The target is an SCP2 domain-containing protein from an unclassified Spirochaetota bacterium.

Target sequence: MQELSVEQCLETFRLKMHDPRVVKDYKGWSGKVMQYYFPDTGRYFHIRFQDGLPQPAVEGKPEKADVFYEMSSAVFRALSRKEISGLKAFAQGKVKVRAAMPDLLKLQKLDSL

Starting minibinder: SGSFKAEVTNEKGKEATLYMALKDKDDKDPKFVPDGDGADFDEDEAKLVAELEFEDGSKKDVSVPKVEDREELFKKILKAFQ

Modelled complex:
């Protein structure tokens, strides 16, 4: 099977956050939590930041989150394969987001990597 | 029907709904209600537009001439949200 799992796609996006062009933006993100929800499967995942670095994703709904993403698993795979940009998916209503605006500014940079 | 929005907050906890659209450079009226199936134009030539709608119903609109200027757009959104 050549289809990426959601877990593989999450690891791809986690590794993007280590890119030198963006990693400095997360320097103050100790303790921040990103939640991903996939309503087509009912599965939750979260990524915690420690010392500005995103840790490996864990399946499960976190007790709290600072950034919330909601999309189908198919959309998330398309984002990981760069078949659609995050900006376009967002503009077309395929991704729902809840975040503080300064955090969203930092995260949108990942879409260009 | 892909109804689209992001729920955003500023540093003071003020809440807003953020809408974004790609607009054909020849289209005089921006779309601020996304249609997931409706982008029927050249995206490389598309204008990027955004609207903040606040809890009192007031709105602020910002734009940039091209999709590659999106970082500038997000900075404009942040300033409009202060």
């Amino acid at each position: 099977m050549q289809e990426l799992s959601v877990e593989q796609c999450l690891e791809t996006f986690r590794l993007k956050m280590h890119d030198p062009r963006v990693v400095k933006d997360y320097k103050g993100w100790s303790g921040k939590v990103m939640q991903y929800y996939f309503p087509d499967t009912g599965r939750y995942f979260h990524i915690r930041f420690q010392d500005g670095l995103p840790q490996p994703a864990v399946e499960g709904k976190p007790e709290k989150a600072d950034v919330f993403y909601e999309m189908s698993s198919a959309v998330f795979r398309a984002l990981s394969r760069k078949e659609i940009s995050g900006l376009k998916a967002f503009a077309q209503g395929k991704v729902k987001v809840r975040a503080a605006m300064p955090d969203l500014l930092k995260l949108q940079k990942l879409d260009s990597l | 029907s892909g109804s689209f929005k992001a729920e955003v907050t500023n540093e003071k906890g003020k809440e807003a709904t953020l809408y974004m659209a790609l607009k054909d450079k020849d289209d005089k009226d921006p779309k601020f209600v996304p249609d997931g199936d409706g982008a029927d134009f050249d995206e490389d030539e598309a204008k990027l537009v955004a609207e903040l709608e606040f809890e009192d119903g007031s709105k602020k609109d910002v734009s940039v001439p091209k999709v590659e200027d999106r970082e500038e757009l997000f900075k404009k959104i942040l300033k409009a949200f202060q």

All structures and effects on binding described here came from a prediction model, not from laboratory measurements.

The first mutant combined V8W and M20W. In the starting binder, V8 on the first strand lay against target M101, and M20 on the second strand against target L87 and F90. The pair was predicted to bind far worse, and the model could not place the binder with confidence. Two tryptophans were probably too bulky for this hydrophobic contact, though either might have been enough to disrupt it.

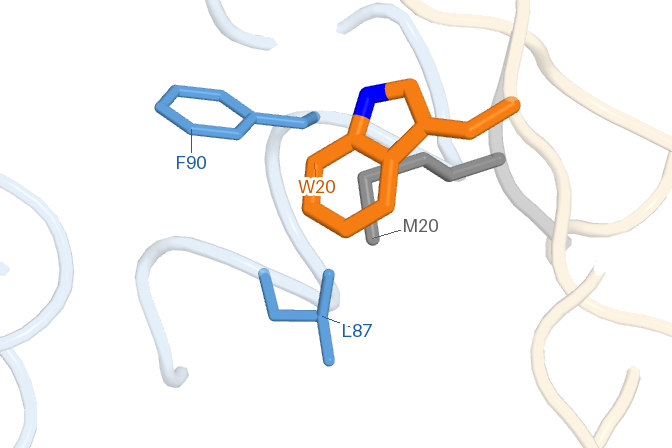
M20W beside target L87 and F90, with the old side chain in gray, the new one in orange and target residues in blue. These views use one predicted model apiece and draw its polar contacts as dashes; some don't hold up in repeat predictions, and the text doesn't count them.

Next came F4W with M20F. Binder F4, in the N-terminal loop, rested on target F90, A91 and G93, while M20 covered L87 and F90. The calculation disfavored this mutant. W4 kept F90 and A91 but lost G93, and F20 made no consistent contact with the target. A rigid ring may have been unable to follow the path of the flexible methionine.

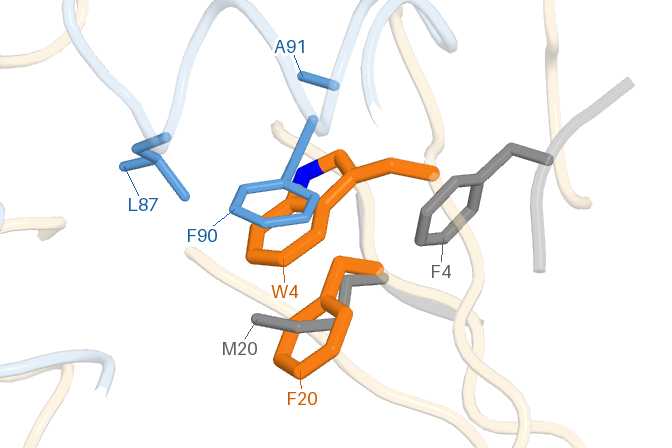
F4W and M20F near target L87, F90 and A91, with the old binder laid onto the new pose.

F4Y was then paired with L78K, which replaced a leucine in the binder's helix that contacted target M101, P102 and L105. Predicted affinity was lower. Y4 shifted to target G93, V95 and K96 and hydrogen-bonded to the backbone of V97, while K78 only grazed L105. Trading a leucine's hydrophobic contacts for a charge plausibly cost more than the new bond returned.

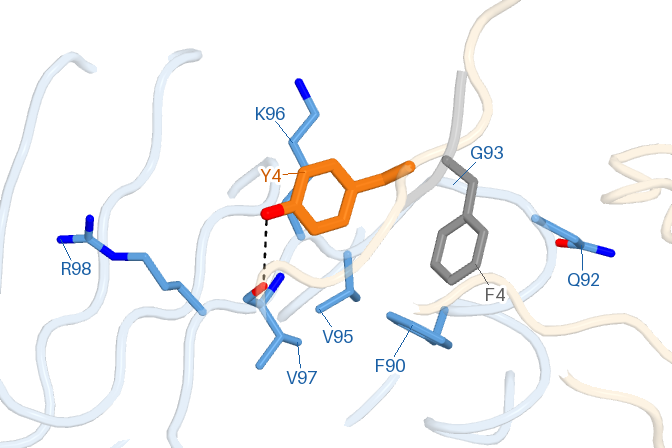
F4Y with target F90, Q92, G93 and V95 through R98.

T9V and R70Q altered two polar residues. Binder T9 formed backbone hydrogen bonds with target A99 and M101, and R70, in the helix, lay against target L87 and D111, forming a salt bridge with the latter. The combination was predicted to be severely damaging, and no reliable complex emerged. Valine can make the same backbone bonds as threonine, so the lost positive charge was the likelier cause.

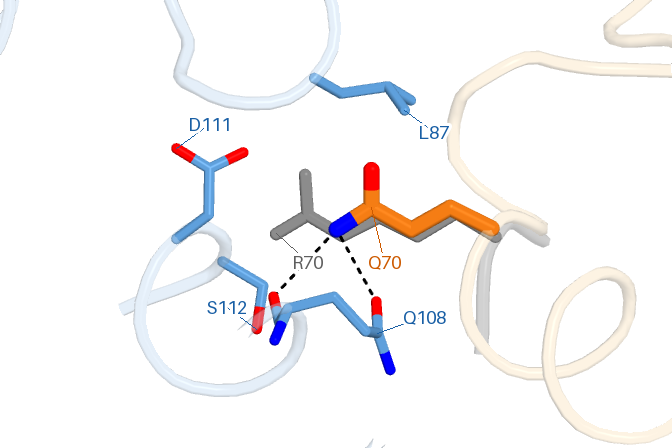
R70Q with target L87, Q108, D111 and S112.

Another mutant carried V8A and R70Y, changing the binder's valine against target M101 and its arginine at L87 and D111. It was far inferior by the score, with the binding pose left uncertain. Alanine would cover less of the methionine, and tyrosine cannot form a salt bridge, so both could have contributed.

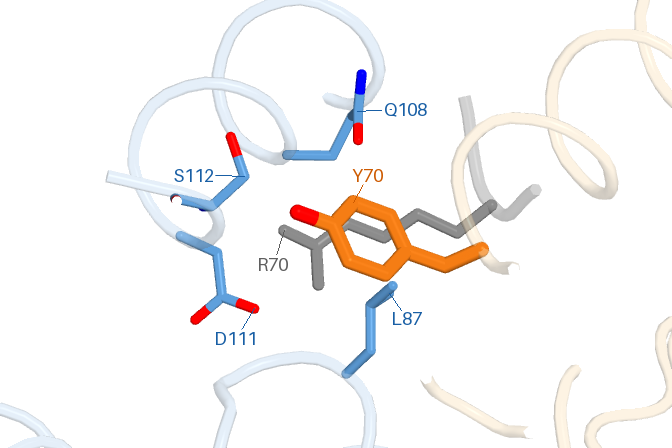
R70Y with target L87, Q108, D111 and S112.

V8Y and M20I revisited the strand residues facing target M101 and the L87/F90 pair, respectively. Predicted affinity was much lower, and again the model found no convincing arrangement. Isoleucine is close to methionine in size, which made tyrosine the stronger suspect. With tryptophan, alanine and tyrosine all appearing in heavily penalized mutants, position 8 seemed to need something about the size of valine.

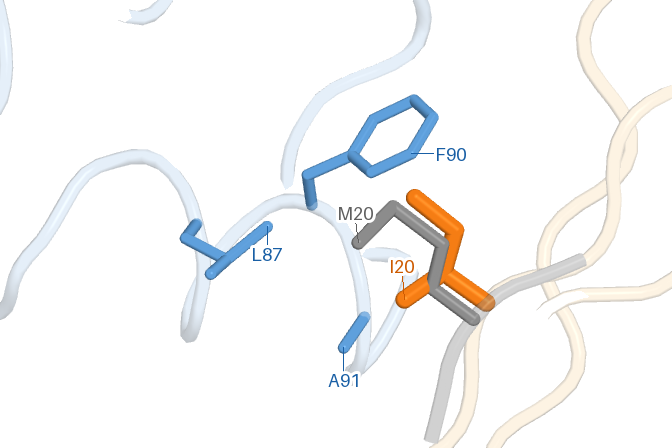
M20I with target L87, F90 and A91.

P34A changed a binder loop proline that only brushed target A91 and Q92, and R70L replaced the salt-bridge partner of target D111. The calculation strongly disfavored the pair and gave no dependable pose. Leucine might mimic the nonpolar stem of arginine against L87, but it offers nothing to an aspartate. Removing the proline could also have loosened its loop.

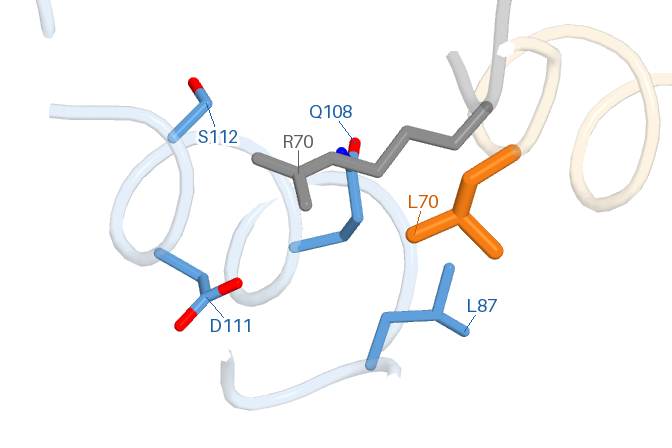
R70L with target L87, Q108, D111 and S112.

A6K was tried with D35M. Binder A6, on the first strand, sat against target F90 and V97, whereas D35 was a loop residue in marginal contact with target Q92. This mutant was predicted to bind much worse and could not be positioned confidently. A long, charged lysine probably did not fit where a methyl group had met two hydrophobic side chains.

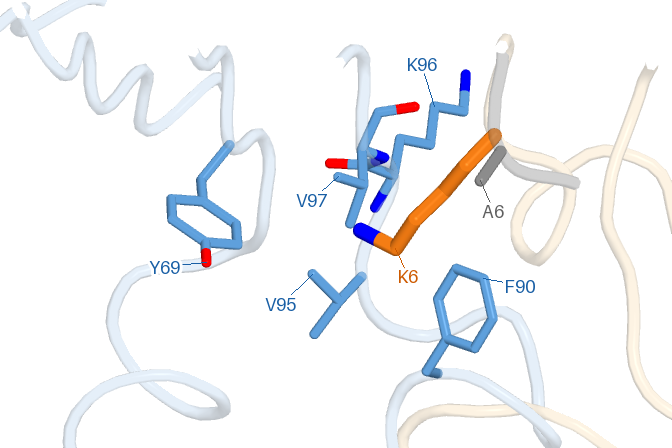
A6K near target Y69, F90, V95, K96 and V97, with the mutant laid onto the earlier design's pose.

L48F and I77L were both hydrophobic swaps, at a third-strand residue touching target L87 and a helix residue touching target M101. Together they were predicted to be highly damaging. Each new side chain kept its partner, but binder F74 lost its contact with M101. The swaps may have disturbed the packing between the binder's sheet and helix, although the contacts hardly explained so large a penalty.

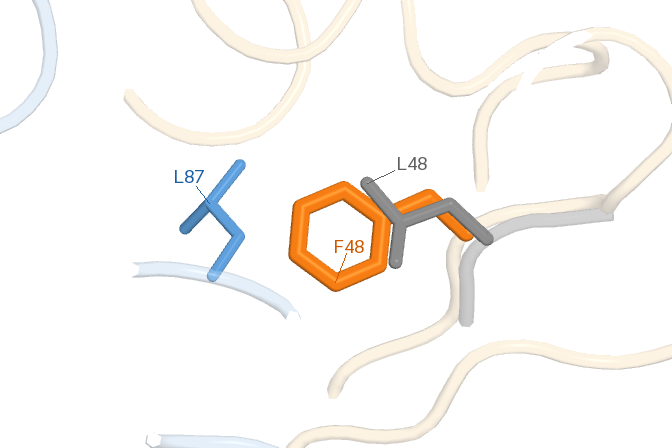
L48F next to target L87.

S3K changed a binder loop serine that skimmed target G93, and it came with M20I at the contact with target L87 and F90. This mutant was predicted to bind better and became the best design so far. K3 had no lasting contact with the target, while I20 kept both of methionine's partners. Isoleucine suits a strand and is less flexible, so it may have held the same contacts more firmly, though the two mutations were not separated. The result also pointed to V8Y as the problem in the earlier pairing with M20I.

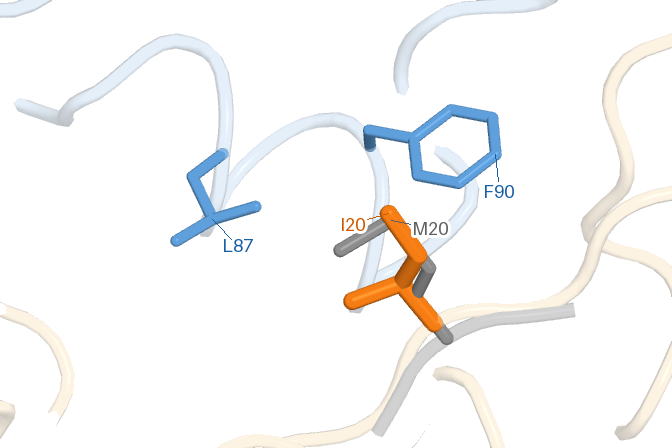
M20I against target L87 and F90.

On this new background, E43N was combined with R70N. Binder E43, in a loop, hydrogen-bonded to target S85 and lay against K88, and R70 paired with target D111. Predicted affinity was far lower, with no trustworthy pose. Both replacements were shorter and neutral, so the binder presumably lost reach and charge complementarity at two sites at once.

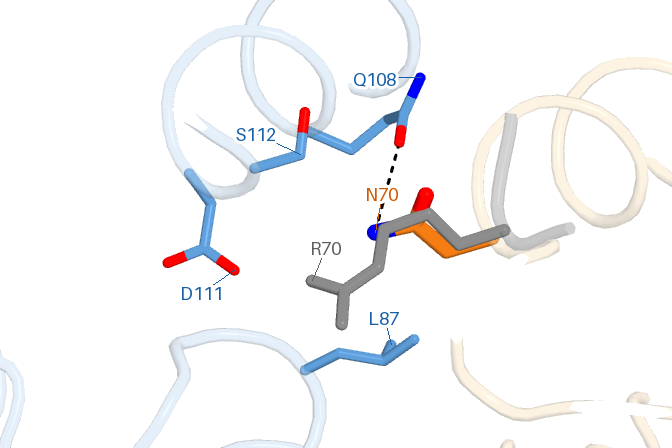
R70N with target L87, Q108, D111 and S112.

F4S and F81L removed two aromatic rings from the binder. In the best design so far, F4 lay on target G93 and K94, and F81, in the helix, touched target M101. The calculation favored the pair, and both mutations were kept. S4 settled against target F90 and A91, and L81 retained M101, although binder L18 lost most of its contact with that methionine. Neither ring appeared necessary, and smaller side chains may have let the binder seat more comfortably.

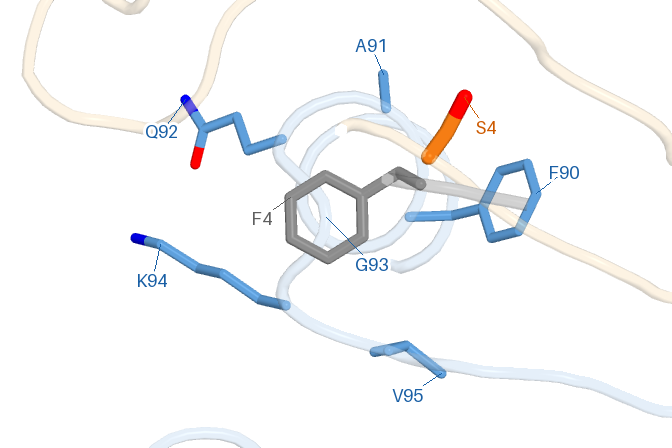
F4S with target residues F90 through V95.

The following mutant contained L18V and L78I. Binder L18, on the second strand, was only lightly in touch with target F90 and M101, while L78 rested on M101 and P102. It proved greatly inferior by the score. V18 just grazed F90, and I78 kept M101 but exchanged P102 for L105. These modest shifts did not account for the size of the drop. Poorer packing within the binder, or isoleucine's weaker preference for a helix, might have contributed.

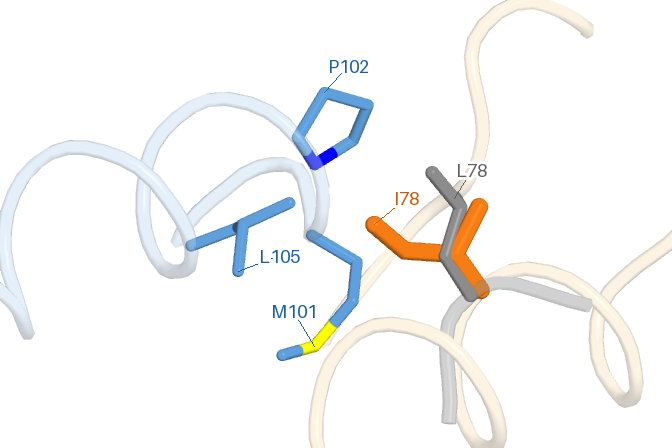
L78I with target M101, P102 and L105.

I20F was paired with R70G. Binder I20 contacted target L87 and F90, and R70 lay along L87, Q108 and D111, with its salt bridge intact. The mutant was predicted to bind far worse. F20 kept F90 but moved from L87 to A91, G70 scarcely reached L87 and Q108, and binder A6 lost F90. New contacts elsewhere, including a salt bridge from binder E43 to target K88, did not compensate. Losing the D111 pairing and putting glycine in a helix were likely costs, and the ring at position 20 again missed L87.

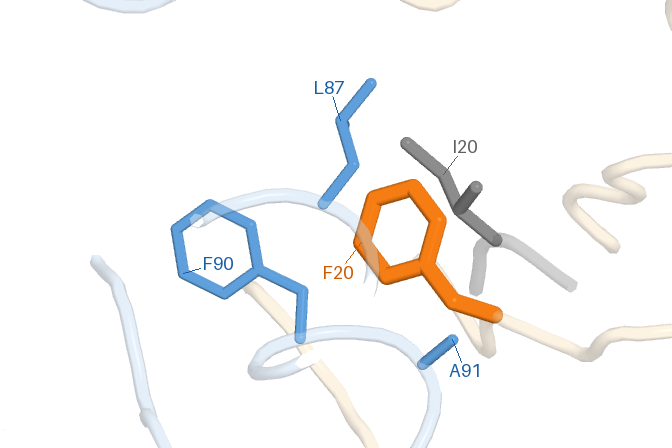
I20F with target L87, F90 and A91.

S4Y and L78R enlarged the binder's serine at target F90 and A91 and its leucine at M101 and P102. The calculation disfavored them. Y4 left its predecessor's partners for target K96, while R78 kept both of the leucine's contacts. As in the earlier mutant with Y4 and K78, the displaced tyrosine, the charge beside a hydrophobic patch, or both could have been responsible.

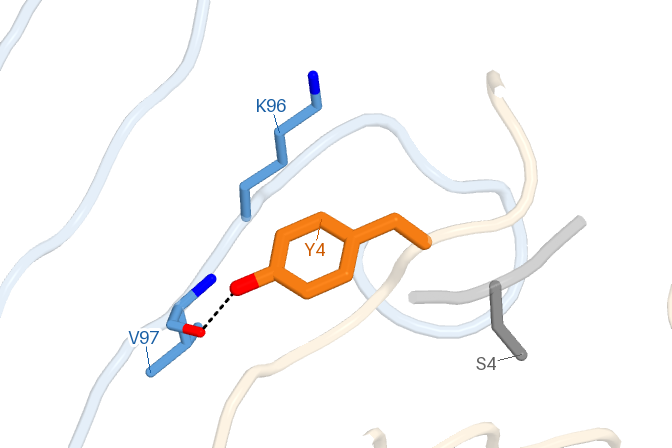
S4Y near target K96 and V97, with the old binder laid onto the new pose.

K28P and E43D both fell in binder loops. K28 had no regular target contact, whereas E43 hydrogen-bonded to target S85 and lay against K88. Predicted affinity was sharply lower. P28 stayed clear of the target, and D43 lost S85 and only just reached K88. The interface also shifted: binder I20 lost target L87 and K75 lost L105, while I20 and L22 picked up A91 and F41 made a backbone hydrogen bond to K88. Aspartate may have been too short despite having the same charge, or the proline may have distorted the binder.

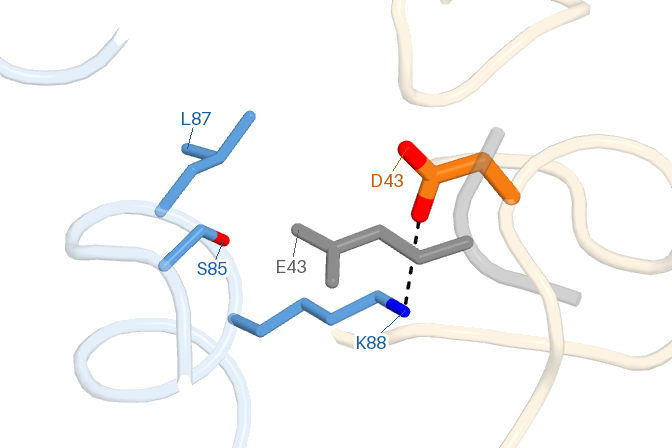
E43D with target S85, L87 and K88.

L22F came with D24P. Binder L22, on the second strand, touched target L87, and D24, in the adjoining loop, had no persistent target contact. The pair was predicted to be advantageous and was carried forward. F22 spread across target L87, K88 and A91, while P24 stayed off the interface. The larger ring probably covered helix surface that leucine had left open, although proline could also have helped by stiffening the loop.

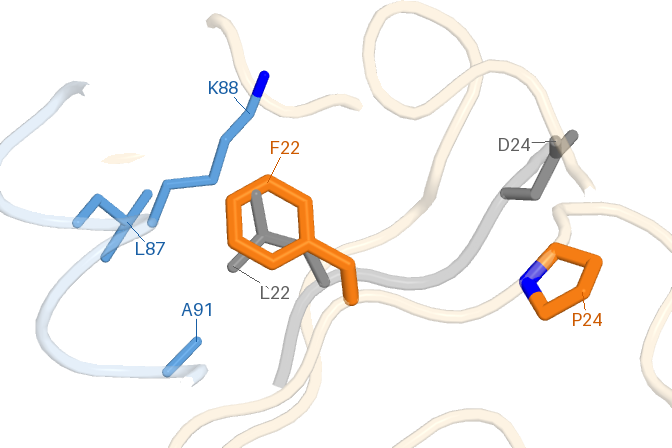
L22F and D24P, shown with target L87, K88 and A91.

S1N changed the binder's N-terminal residue, which brushed target Q92, and E71R reversed the charge of a helix residue salt-bridged to target K109. This mutant was inferior by the score. N1 remained as peripheral as the serine, R71 only grazed target L105 and Q108, and the neighboring R70 lost its packing against D111. Replacing an attraction to K109 with a like charge was the most plausible cause.

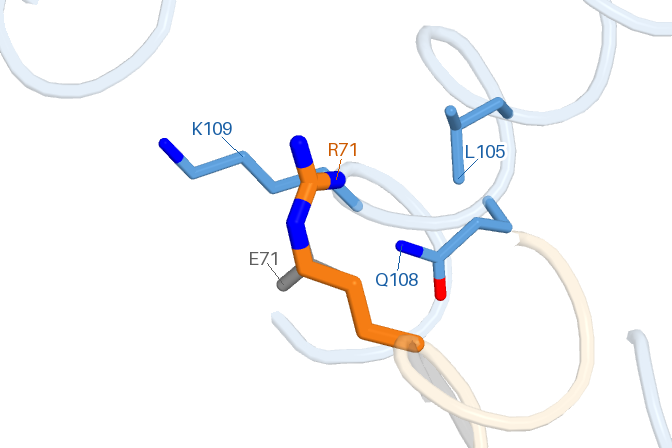
E71R with target L105, Q108 and K109.

The best design overall therefore carried S3K, F4S, M20I, L22F, D24P and F81L. It was predicted to bind far better than the starting design, with a confidently modelled interface.

Final sequence: SGKSKAEVTNEKGKEATLYIAFKPKDDKDPKFVPDGDGADFDEDEAKLVAELEFEDGSKKDVSVPKVEDREELFKKILKALQ

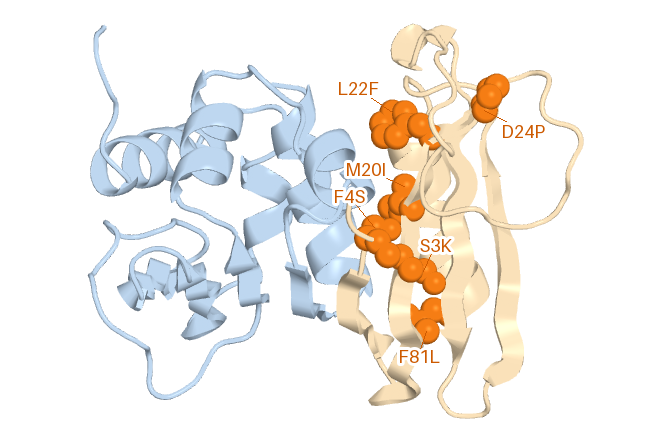
The whole final complex, with the target in pale blue, the binder in pale orange and side chains that differ from the start as orange spheres.

For this target, the predictions favored a binder that pairs a strand with the target's exposed strand and covers the hydrophobic surface beside it. Binder E7 and T9 supplied the backbone hydrogen bonds to target V97, A99 and M101. Next to them, the preferred side chains were small and nonpolar: A6 against target F90 and V97, and V8 against M101. Serine was sufficient at position 4.

The target helix bearing L87 and F90 was best matched by aliphatic residues at binder positions 20 and 48, with room for an aromatic ring at 22. From the binder's helix, F74 spanned target L87, M101, L104, L105 and Q108, while I77, L78 and L81 gathered around M101. Long, oppositely charged side chains completed the modelled interface, pairing binder R70 with target D111, E71 with K109, and E43 with K88. Every mutant that replaced R70 was strongly disfavored.

The calculations argued against resizing V8, placing rings at 20 or 48, putting positive charges at 6, 71 or 78, and shortening E43. Even conservative swaps at 18, 77 and 78 appeared in heavily penalized mutants. Because the mutations always came in pairs, these preferences are best supported where the pattern repeated, above all at positions 8 and 70.